Antibody replacements at the interface with a HemN C-terminal domain-containing protein

The target was a HemN C-terminal domain-containing protein from Oscillospiraceae: MSLTMLEEKTCSVFDIINSYNGITIEELIDNLNSKYADSFFFNAHVTLDDLIETNVLIGRLKIDNGCIFITERGKQYLNTLK

The starting antibody Fv, with each chain numbered sequentially, was: VH: EVQLLESGGDLIQPGGSLRLSCAASGVILSDYFMSWVRQAPGKGLEWVSIIASETITGYADSVKGRFTISRDNSKNTLYLQMHSLRAEDTAVYYCARLNSDAYMDVWGKGTTVTVSS VL: DIVMTQSPSFLSASVGDRVTITCRASQGIDNDLAWYQQKPGKAPKLLIQAASTLQSGVPSRFSGSGSGTEFTLTISSLQPEDFATYYCQQDYGLPFTFGQGTKVEIK

In silico complex, binder last:
Amino acid sequence: MSLTMLEEKTCSVFDIINSYNGITIEELIDNLNSKYADSFFFNAHVTLDDLIETNVLIGRLKIDNGCIFITERGKQYLNTLK
Amino acid sequence: EVQLLESGGDLIQPGGSLRLSCAASGVILSDYFMSWVRQAPGKGLEWVSIIASETITGYADSVKGRFTISRDNSKNTLYLQMHSLRAEDTAVYYCARLNSDAYMDVWGKGTTVTVSS
Amino acid sequence: DIVMTQSPSFLSASVGDRVTITCRASQGIDNDLAWYQQKPGKAPKLLIQAASTLQSGVPSRFSGSGSGTEFTLTISSLQPEDFATYYCQQDYGLPFTFGQGTKVEIK
Repeated sequence: MSLTMLEEKTCSVFDIINSYNGITIEELIDNLNSKYADSFFFNAHVTLDDLIETNVLIGRLKIDNGCIFITERGKQYLNTLK
Repeated sequence: EVQLLESGGDLIQPGGSLRLSCAASGVILSDYFMSWVRQAPGKGLEWVSIIASETITGYADSVKGRFTISRDNSKNTLYLQMHSLRAEDTAVYYCARLNSDAYMDVWGKGTTVTVSS
Repeated sequence: DIVMTQSPSFLSASVGDRVTITCRASQGIDNDLAWYQQKPGKAPKLLIQAASTLQSGVPSRFSGSGSGTEFTLTISSLQPEDFATYYCQQDYGLPFTFGQGTKVEIK
């Protein structure tokens, strides 16, 4: 199975969100920086914001009280990437 | 009963500006994502824009930078501010409510925008 | 953008006929597909979400199937009120995109 760069980024972001019951954007960034210290996810704040917002709009993520959650639709999608 | 009612469509010259409104009743708009979808005369449906919150919005490439989706929760009303209108923006504009699974389950009746010299 | 292609674009049928409309996606979209019905001068009406989930109040003669890139809408016994244009739509990614429509007319 071969993933695109966007699919790899999405899988990494969703895995982190899925391991929490709600995570703030700042906590998510800290997790990504700790896990990926190089160009794979090099300070992609603009790209990360776009990724999160797009996936909220299509129902894979939700934001409640400043925390990001993965939805059942998001879990289904994450499973297709593994 | 949930109802969406669009207004503000008009005949306007290219380069003009127009603001569409979508008044909701029977539903609190801030509980839902909302979208604009348009349909040119005799053509199919084209997604235009979506709003999840005041800071989370999306746009079709053909309207980015020209159209702005917004809502006023105190008036329970969705808006589409359109600038730099072009002939290809001529269409019936529908507002639609998204359910929790991101499907458009309630539609307004539409308002007609005609951009012509 | 994900291109949605419907076939046929036009279909002539009689009351009581079984009607099948096909929608193809230009890439895999899992089951993230909706079907809408639109009558002349009216807004679209959501019939089916998630490829196969019938909306409340939609007659059971409508059904949807498929996943990935190939999807079908079936009307098991066409009724007079079913003469309309049908659209598929993907919500797998932005921009949301619709098929070009299938007009179902009386034979």

All structures and changes in binding described here were computed, and none was measured in the lab.

The first mutant changed heavy-chain glycine 58 to methionine in CDR-H2, where the glycine had only grazed the target's Leu57. Predicted affinity was lower than for the starting design, which remained the running best. The mutant could not be placed on the target with confidence, so there were no reliable contacts to explain the loss.

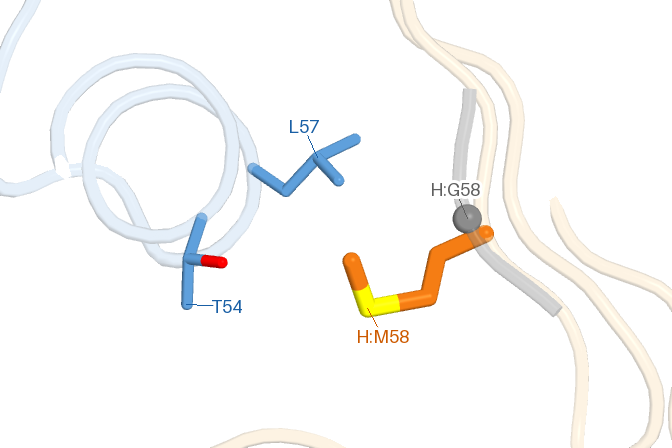
Heavy-chain glycine 58 to methionine, with the old residue in gray, the new one in orange, and target Thr54 and Leu57 in blue. Here and below, any dashes link polar atoms that lie close in one sampled model; the discussion ignores those that don't recur across predictions.

In the same loop, heavy-chain alanine 52 to tryptophan replaced a residue at the fringe of target Val56 and Leu57. Modelled binding dropped, and alanine stayed. No dependable arrangement of the complex emerged. An indole may have needed more room than a methyl group left for it.

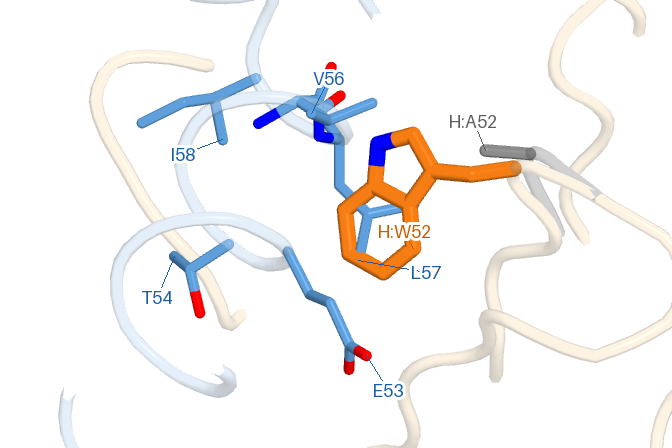
Heavy-chain alanine 52 to tryptophan, laid onto the earlier design's pose beside target Glu53, Thr54, Val56, Leu57 and Ile58.

Next came light-chain aspartate 91 to asparagine in CDR-L3. The aspartate had held target Arg73 through a salt bridge and a backbone hydrogen bond. This mutant was predicted to perform far better than the running best, and took its place. Asn91 kept the backbone bond and exchanged the salt bridge for a hydrogen bond, while light-chain Asp32 stopped packing against Arg73. Since Asp32 also offered that arginine a negative charge, a neutral amide at 91 may have satisfied it at a lower cost in shedding water.

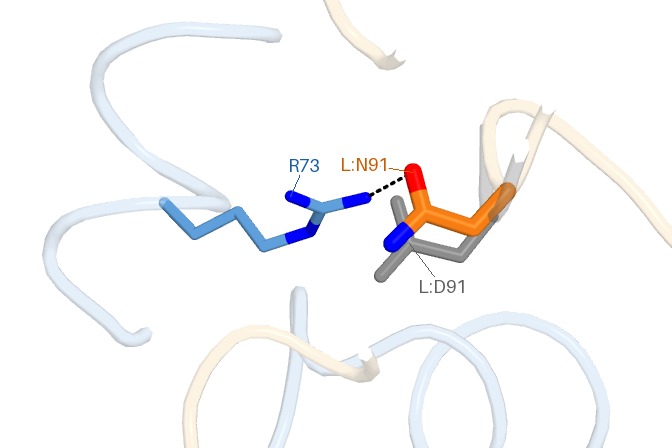
Light-chain aspartate 91 to asparagine, shown with target Arg73.

With Asn91 in place, heavy-chain glycine 58 to arginine revisited the position that skimmed target Leu57. The replacement was predicted to stabilize the complex and was carried forward. Arg58 lay against Leu57 and formed salt bridges with target Asp50 and Glu53. Methionine had also offered length, albeit before Asn91 was present, so the gain probably came from delivering a positive charge to this acidic stretch of helix.

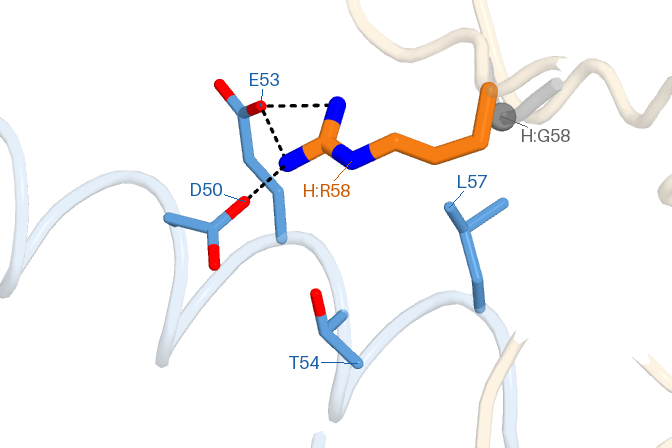
Heavy-chain glycine 58 to arginine, with target Asp50, Glu53, Thr54 and Leu57.

Heavy-chain phenylalanine 33 to tyrosine added a hydroxyl to a CDR-H1 ring that rested on target Val56 and Leu57. Computed affinity was lower than that of the running best, so the replacement was dropped. Tyrosine rested on the same residues, and the contacts did not explain the difference. Its hydroxyl may have been partly buried without a partner.

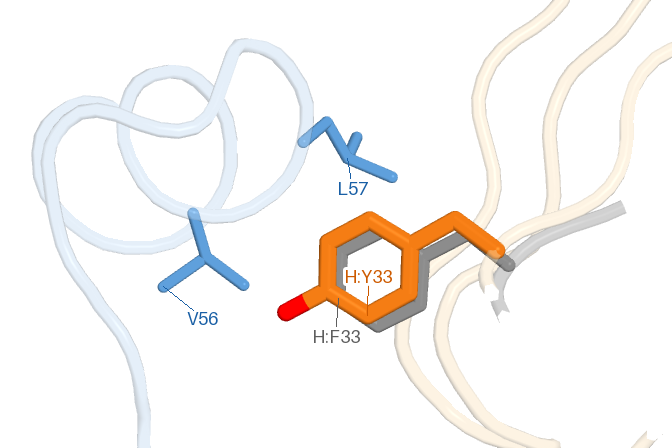
Heavy-chain phenylalanine 33 to tyrosine, next to target Val56 and Leu57.

Light-chain leucine 94 to tyrosine altered a CDR-L3 side chain nestled against target Leu57 and Ile58. Predicted binding fell sharply, and leucine was retained. The mutant had no convincing placement on the target. A plausible reading is that the longer, rigid ring could not fit where leucine met this hydrophobic patch.

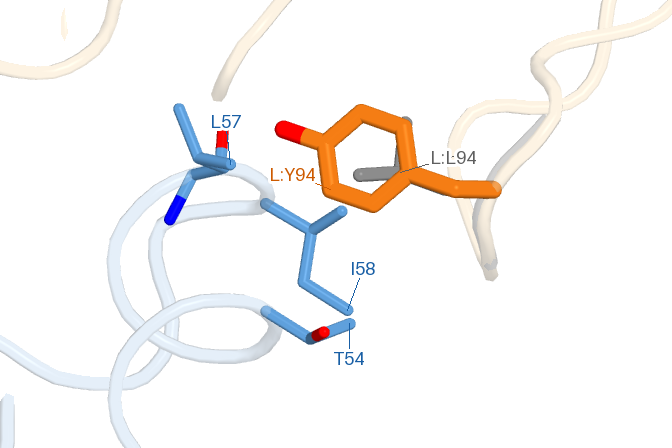
Light-chain leucine 94 to tyrosine, superimposed on the earlier design's pose with target Thr54, Leu57 and Ile58.

One position back, light-chain glycine 93 to serine changed a residue in faint contact with target Ile58. The mutant was predicted to perform on par with the running best and was not adopted. Serine made no consistent contact with the target, suggesting that its small side chain was tolerated but had nothing to contribute.

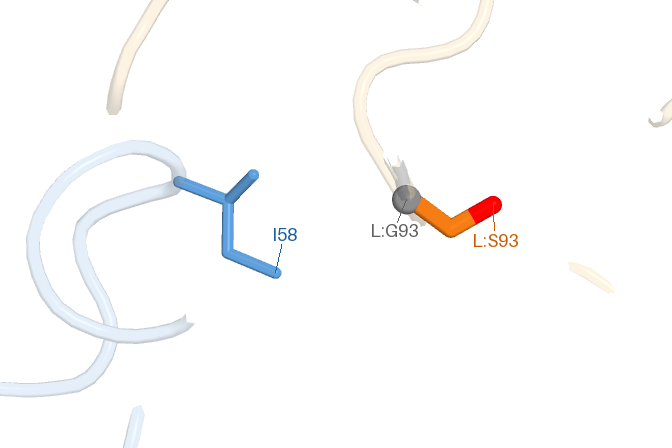
Light-chain glycine 93 to serine, near target Ile58.

The next mutant combined heavy-chain isoleucine 56 to valine with light-chain leucine 94 to isoleucine. Ile56, in CDR-H2, had pressed against target Glu53 and Leu57, and Leu94 against target Leu57 and Ile58. Together the replacements greatly destabilized the modelled complex, and neither was kept. Both new side chains touched the same partners as before, leaving the loss unexplained by contacts. Shortening one and moving the branch point of the other may have loosened the fit, but their effects could not be separated.

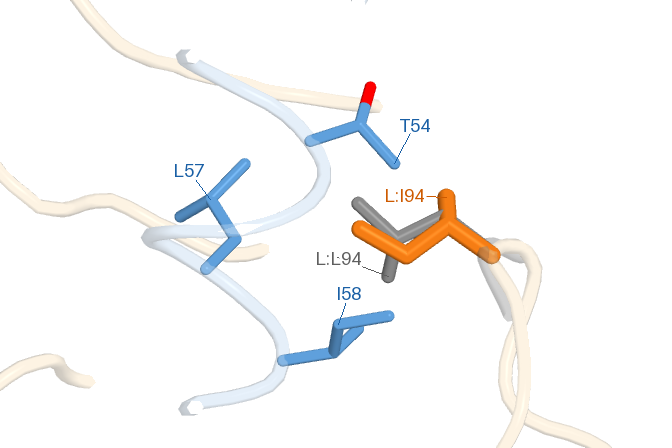
Light-chain leucine 94 to isoleucine, with target Thr54, Leu57 and Ile58.

Heavy-chain isoleucine 51 to valine trimmed a CDR-H2 residue that scarcely reached target Leu57. Predicted affinity was similar, and the running best stood. Valine was just as marginal a contact, so the missing methyl group probably mattered little to the interface.

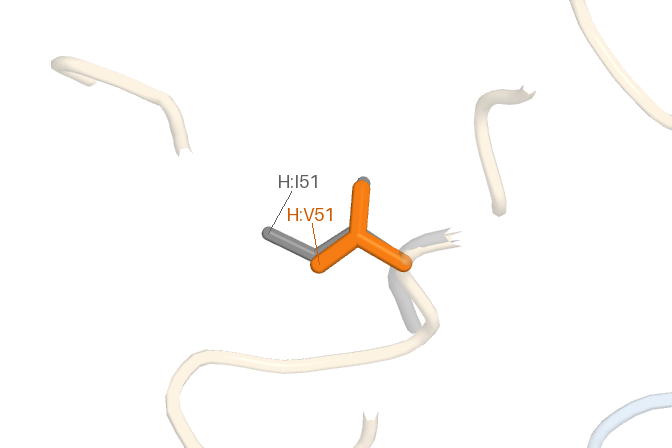
Heavy-chain isoleucine 51 to valine, with no target residue near enough to be drawn.

Heavy-chain isoleucine 51 to valine then appeared alongside light-chain asparagine 91 to phenylalanine. Ile51 had brushed target Leu57, while Asn91 had hydrogen-bonded to target Arg73. Computed binding dropped steeply, and the pair was discarded. Val51 had no stable target contact, and Phe91 only grazed target Ile58 and Arg73, without the hydrogen bonds. Heavy-chain Ala102 also lost its packing against Ile58, and light-chain Asp32 lost a salt bridge to target Arg60 that had arrived with heavy-chain Arg58.

New hydrogen bonds formed elsewhere, from heavy-chain Arg58 and Tyr103 to target Thr54 and Arg73 respectively, and from light-chain Asn31 to target Gln76, but they did not compensate. Because Val51 alone had made little difference, phenylalanine was the likely cause, putting a bulky nonpolar ring where Arg73 had had a polar partner.

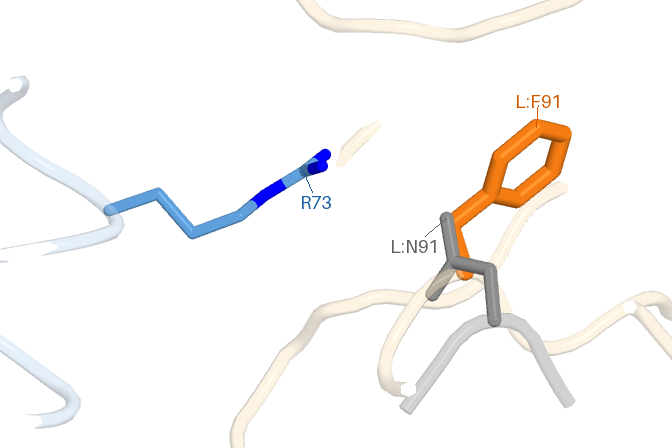
Light-chain asparagine 91 to phenylalanine, beside target Arg73.

Light-chain aspartate 32 to serine removed the CDR-L1 charge that paired with target Arg60 and Arg73. In the predictions, this mutant performed about as well as the running best, which kept its aspartate. Ser32 hydrogen-bonded to Arg73, and light-chain Asn31 gained a hydrogen bond to target Gln76. Neutral polar contacts apparently could stand in for the salt bridges here.

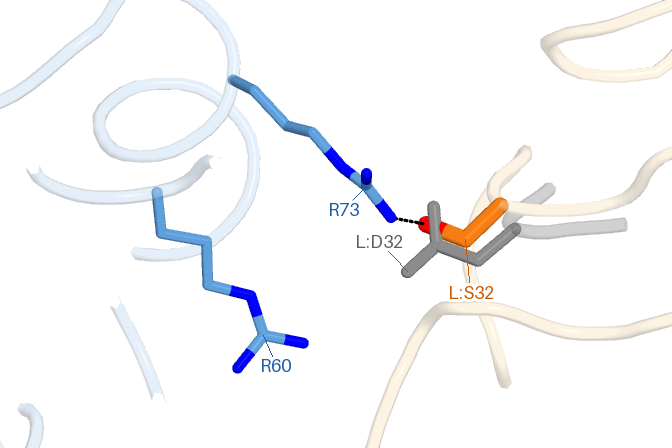
Light-chain aspartate 32 to serine, with target Arg60 and Arg73.

Light-chain tyrosine 92 to tryptophan enlarged a CDR-L3 residue that leaned on target Tyr77 and made a backbone hydrogen bond to target Arg60. The replacement was predicted to destabilize the complex and was set aside. Tryptophan preserved those contacts, although light-chain Asp32 lost its bridge to Arg60. Serine at 32 had given up that bridge without penalty, so a poorer fit of the larger ring seemed the likelier explanation.

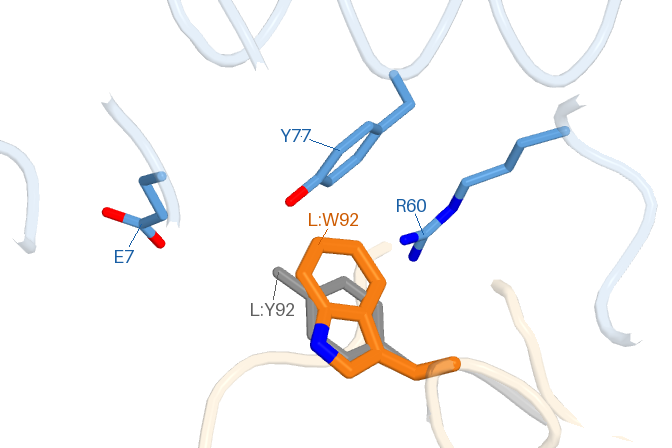
Light-chain tyrosine 92 to tryptophan, among target Glu7, Arg60 and Tyr77.

Light-chain tyrosine 92 to aspartate put a short acid in place of the same ring, next to target Tyr77 and Arg60. Predicted affinity was much lower, and tyrosine stayed. Asp92 retained the backbone bond and formed its own salt bridge to Arg60, while the one from light-chain Asp32 disappeared. Packing against Tyr77 was gone too. The mutant had in effect moved a salt bridge and surrendered an aromatic contact, which probably accounted for the loss.

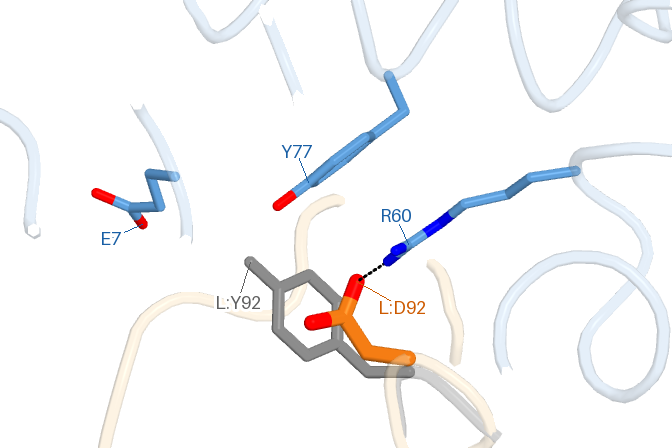
Light-chain tyrosine 92 to aspartate, with target Glu7, Arg60 and Tyr77.

Further along CDR-L3, light-chain phenylalanine 96 to tryptophan changed a ring seated against target Ile58. Modelled binding fell a long way, so phenylalanine was kept. Despite its size, tryptophan made only glancing contact with target Leu57 and Ile58. Heavy-chain Arg58 gained a hydrogen bond to the backbone of target Asp50, and light-chain Asn31 one to target Gln76, while light-chain Asp32 lost its bridge to target Arg60. These scattered changes suggested that the larger ring had shifted the interface out of its close fit.

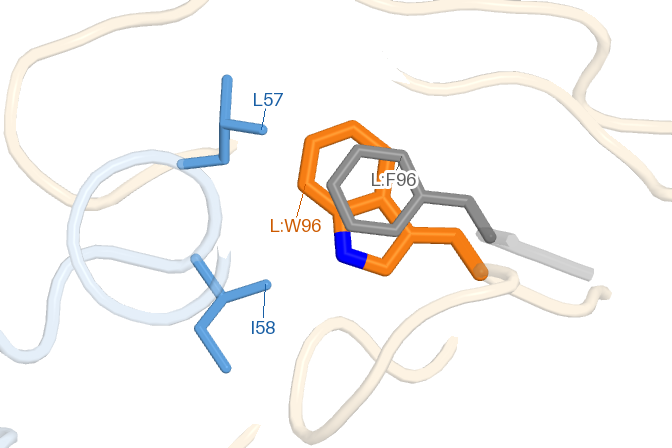
Light-chain phenylalanine 96 to tryptophan, beside target Leu57 and Ile58.

Another double mutant joined heavy-chain phenylalanine 33 to lysine with light-chain aspartate 30 to asparagine. Phe33 had covered target Val56 and Leu57, whereas Asp30, in CDR-L1, had hardly met target Tyr77 and Thr80. The mutant was predicted to outperform the running best, and both replacements were carried forward. Lys33 packed against Leu57 but no longer Val56, and Asn30 settled against Thr80. Lysine's hydrocarbon stem may have done part of the ring's job while the neutral amide sat more readily against the target. Neither replacement was tested alone, so neither could be given the credit.

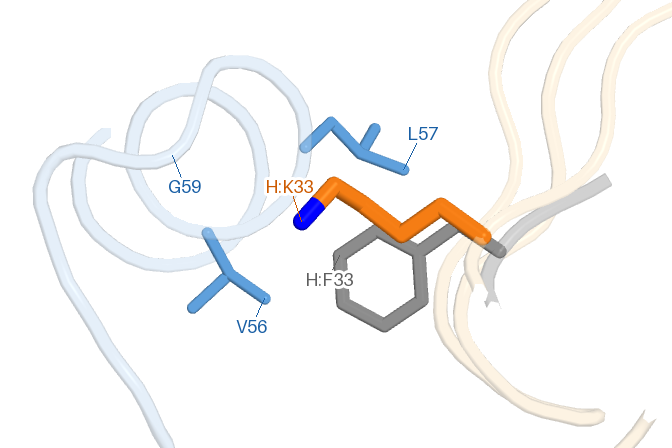
Heavy-chain phenylalanine 33 to lysine, with target Val56, Leu57 and Gly59.

On that background came heavy-chain isoleucine 56 to arginine and light-chain aspartate 32 to arginine. Ile56 had lain against target Glu53 and Leu57, and Asp32 by then formed a salt bridge only with target Arg73. The pair was predicted to destabilize the complex severely and was rejected. No reliable bound structure was obtained. Arg32 might have repelled Arg73, and Arg56 might have disrupted packing at Leu57, but either or both could have been responsible.

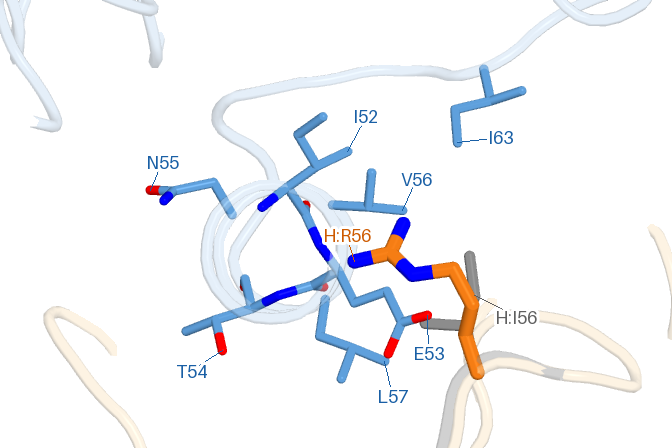
Heavy-chain isoleucine 56 to arginine, overlaid on the earlier design's pose with target residues including Glu53, Val56, Leu57 and Ile63.

Light-chain tyrosine 92 to proline returned to the residue that met target Tyr77 with its ring and target Arg60 through a backbone hydrogen bond. Computed affinity was far lower, leaving the running best unchanged. Proline lost both interactions and only skirted target Ile58, Arg60 and Arg73. Besides removing the aromatic surface, its constrained backbone may have reshaped the loop.

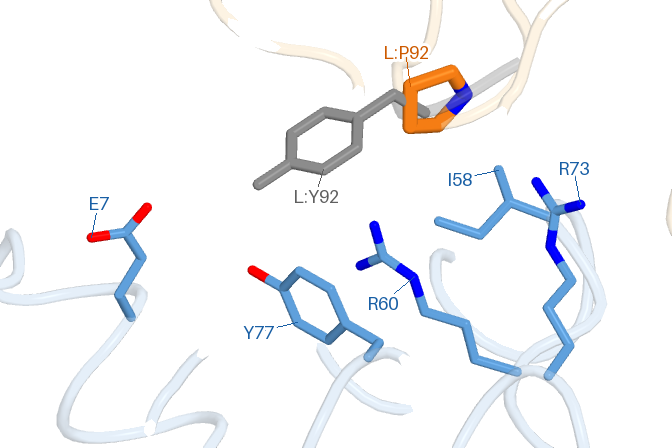
Light-chain tyrosine 92 to proline, with target Glu7, Ile58, Arg60, Arg73 and Tyr77.

In CDR-H3, heavy-chain serine 100 to alanine was paired with heavy-chain aspartate 101 to serine. Ser100 had lightly touched target Gly59, and Asp101 had rested against target Arg73. The mutant was predicted to perform worse than the running best and was not kept. Ala100 remained at the edge of Gly59, while Ser101 made only faint contact with target Ile58 and Arg73. Losing packing and negative charge near Arg73 was a plausible cause, though the replacement at 100 could not be ruled out.

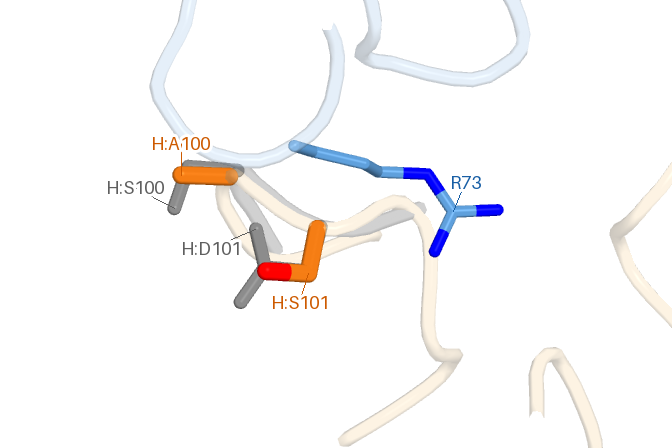
Heavy-chain serine 100 to alanine and aspartate 101 to serine, shown with target Arg73.

The best design overall carried heavy-chain Lys33 and Arg58 with light-chain Asn30 and Asn91. It was predicted to bind far better than the starting antibody, and its interface was modelled with confidence.

Its sequence was: VH: EVQLLESGGDLIQPGGSLRLSCAASGVILSDYKMSWVRQAPGKGLEWVSIIASETITRYADSVKGRFTISRDNSKNTLYLQMHSLRAEDTAVYYCARLNSDAYMDVWGKGTTVTVSS VL: DIVMTQSPSFLSASVGDRVTITCRASQGINNDLAWYQQKPGKAPKLLIQAASTLQSGVPSRFSGSGSGTEFTLTISSLQPEDFATYYCQQNYGLPFTFGQGTKVEIK

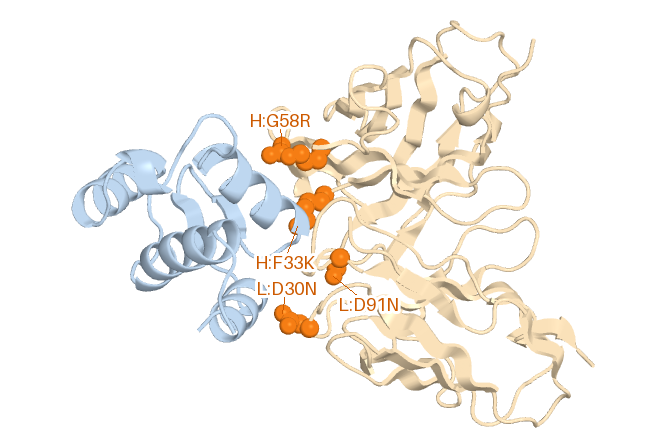
The whole final complex, with the target in pale blue, the antibody in pale orange, and side chains that differ from the start as orange spheres.

Against this target, the predictions favored a close hydrophobic fit around Leu57 and Ile58. Heavy-chain Ile50, Ile56 and Ala102 and light-chain Leu94 and Phe96 supplied it, helped by the stems of heavy-chain Lys33 and Arg58. They also favored a long, positive side chain at heavy-chain 58 to reach target Asp50 and Glu53, and tyrosine at light-chain 92 to pack against target Tyr77 while keeping the backbone bond to target Arg60.

Around target Arg73, the preferred arrangement was a neutral hydrogen-bonding amide at light-chain 91, aspartate or serine at light-chain 32, and probably aspartate at heavy-chain 101. Heavy-chain Lys33 and light-chain Asn30, the latter against target Thr80, were supported only as a pair.

The predictions argued against bulkier aromatics at heavy-chain 33 and 52 or light-chain 91, 92, 94 and 96, against methionine at heavy-chain 58, and against removing the ring at light-chain 92. Arginines introduced together at heavy-chain 56 and light-chain 32 were strongly disfavored. So were conservative replacements made together at heavy-chain 56 and light-chain 94, suggesting that the hydrophobic patch called for a particular shape as well as a nonpolar surface.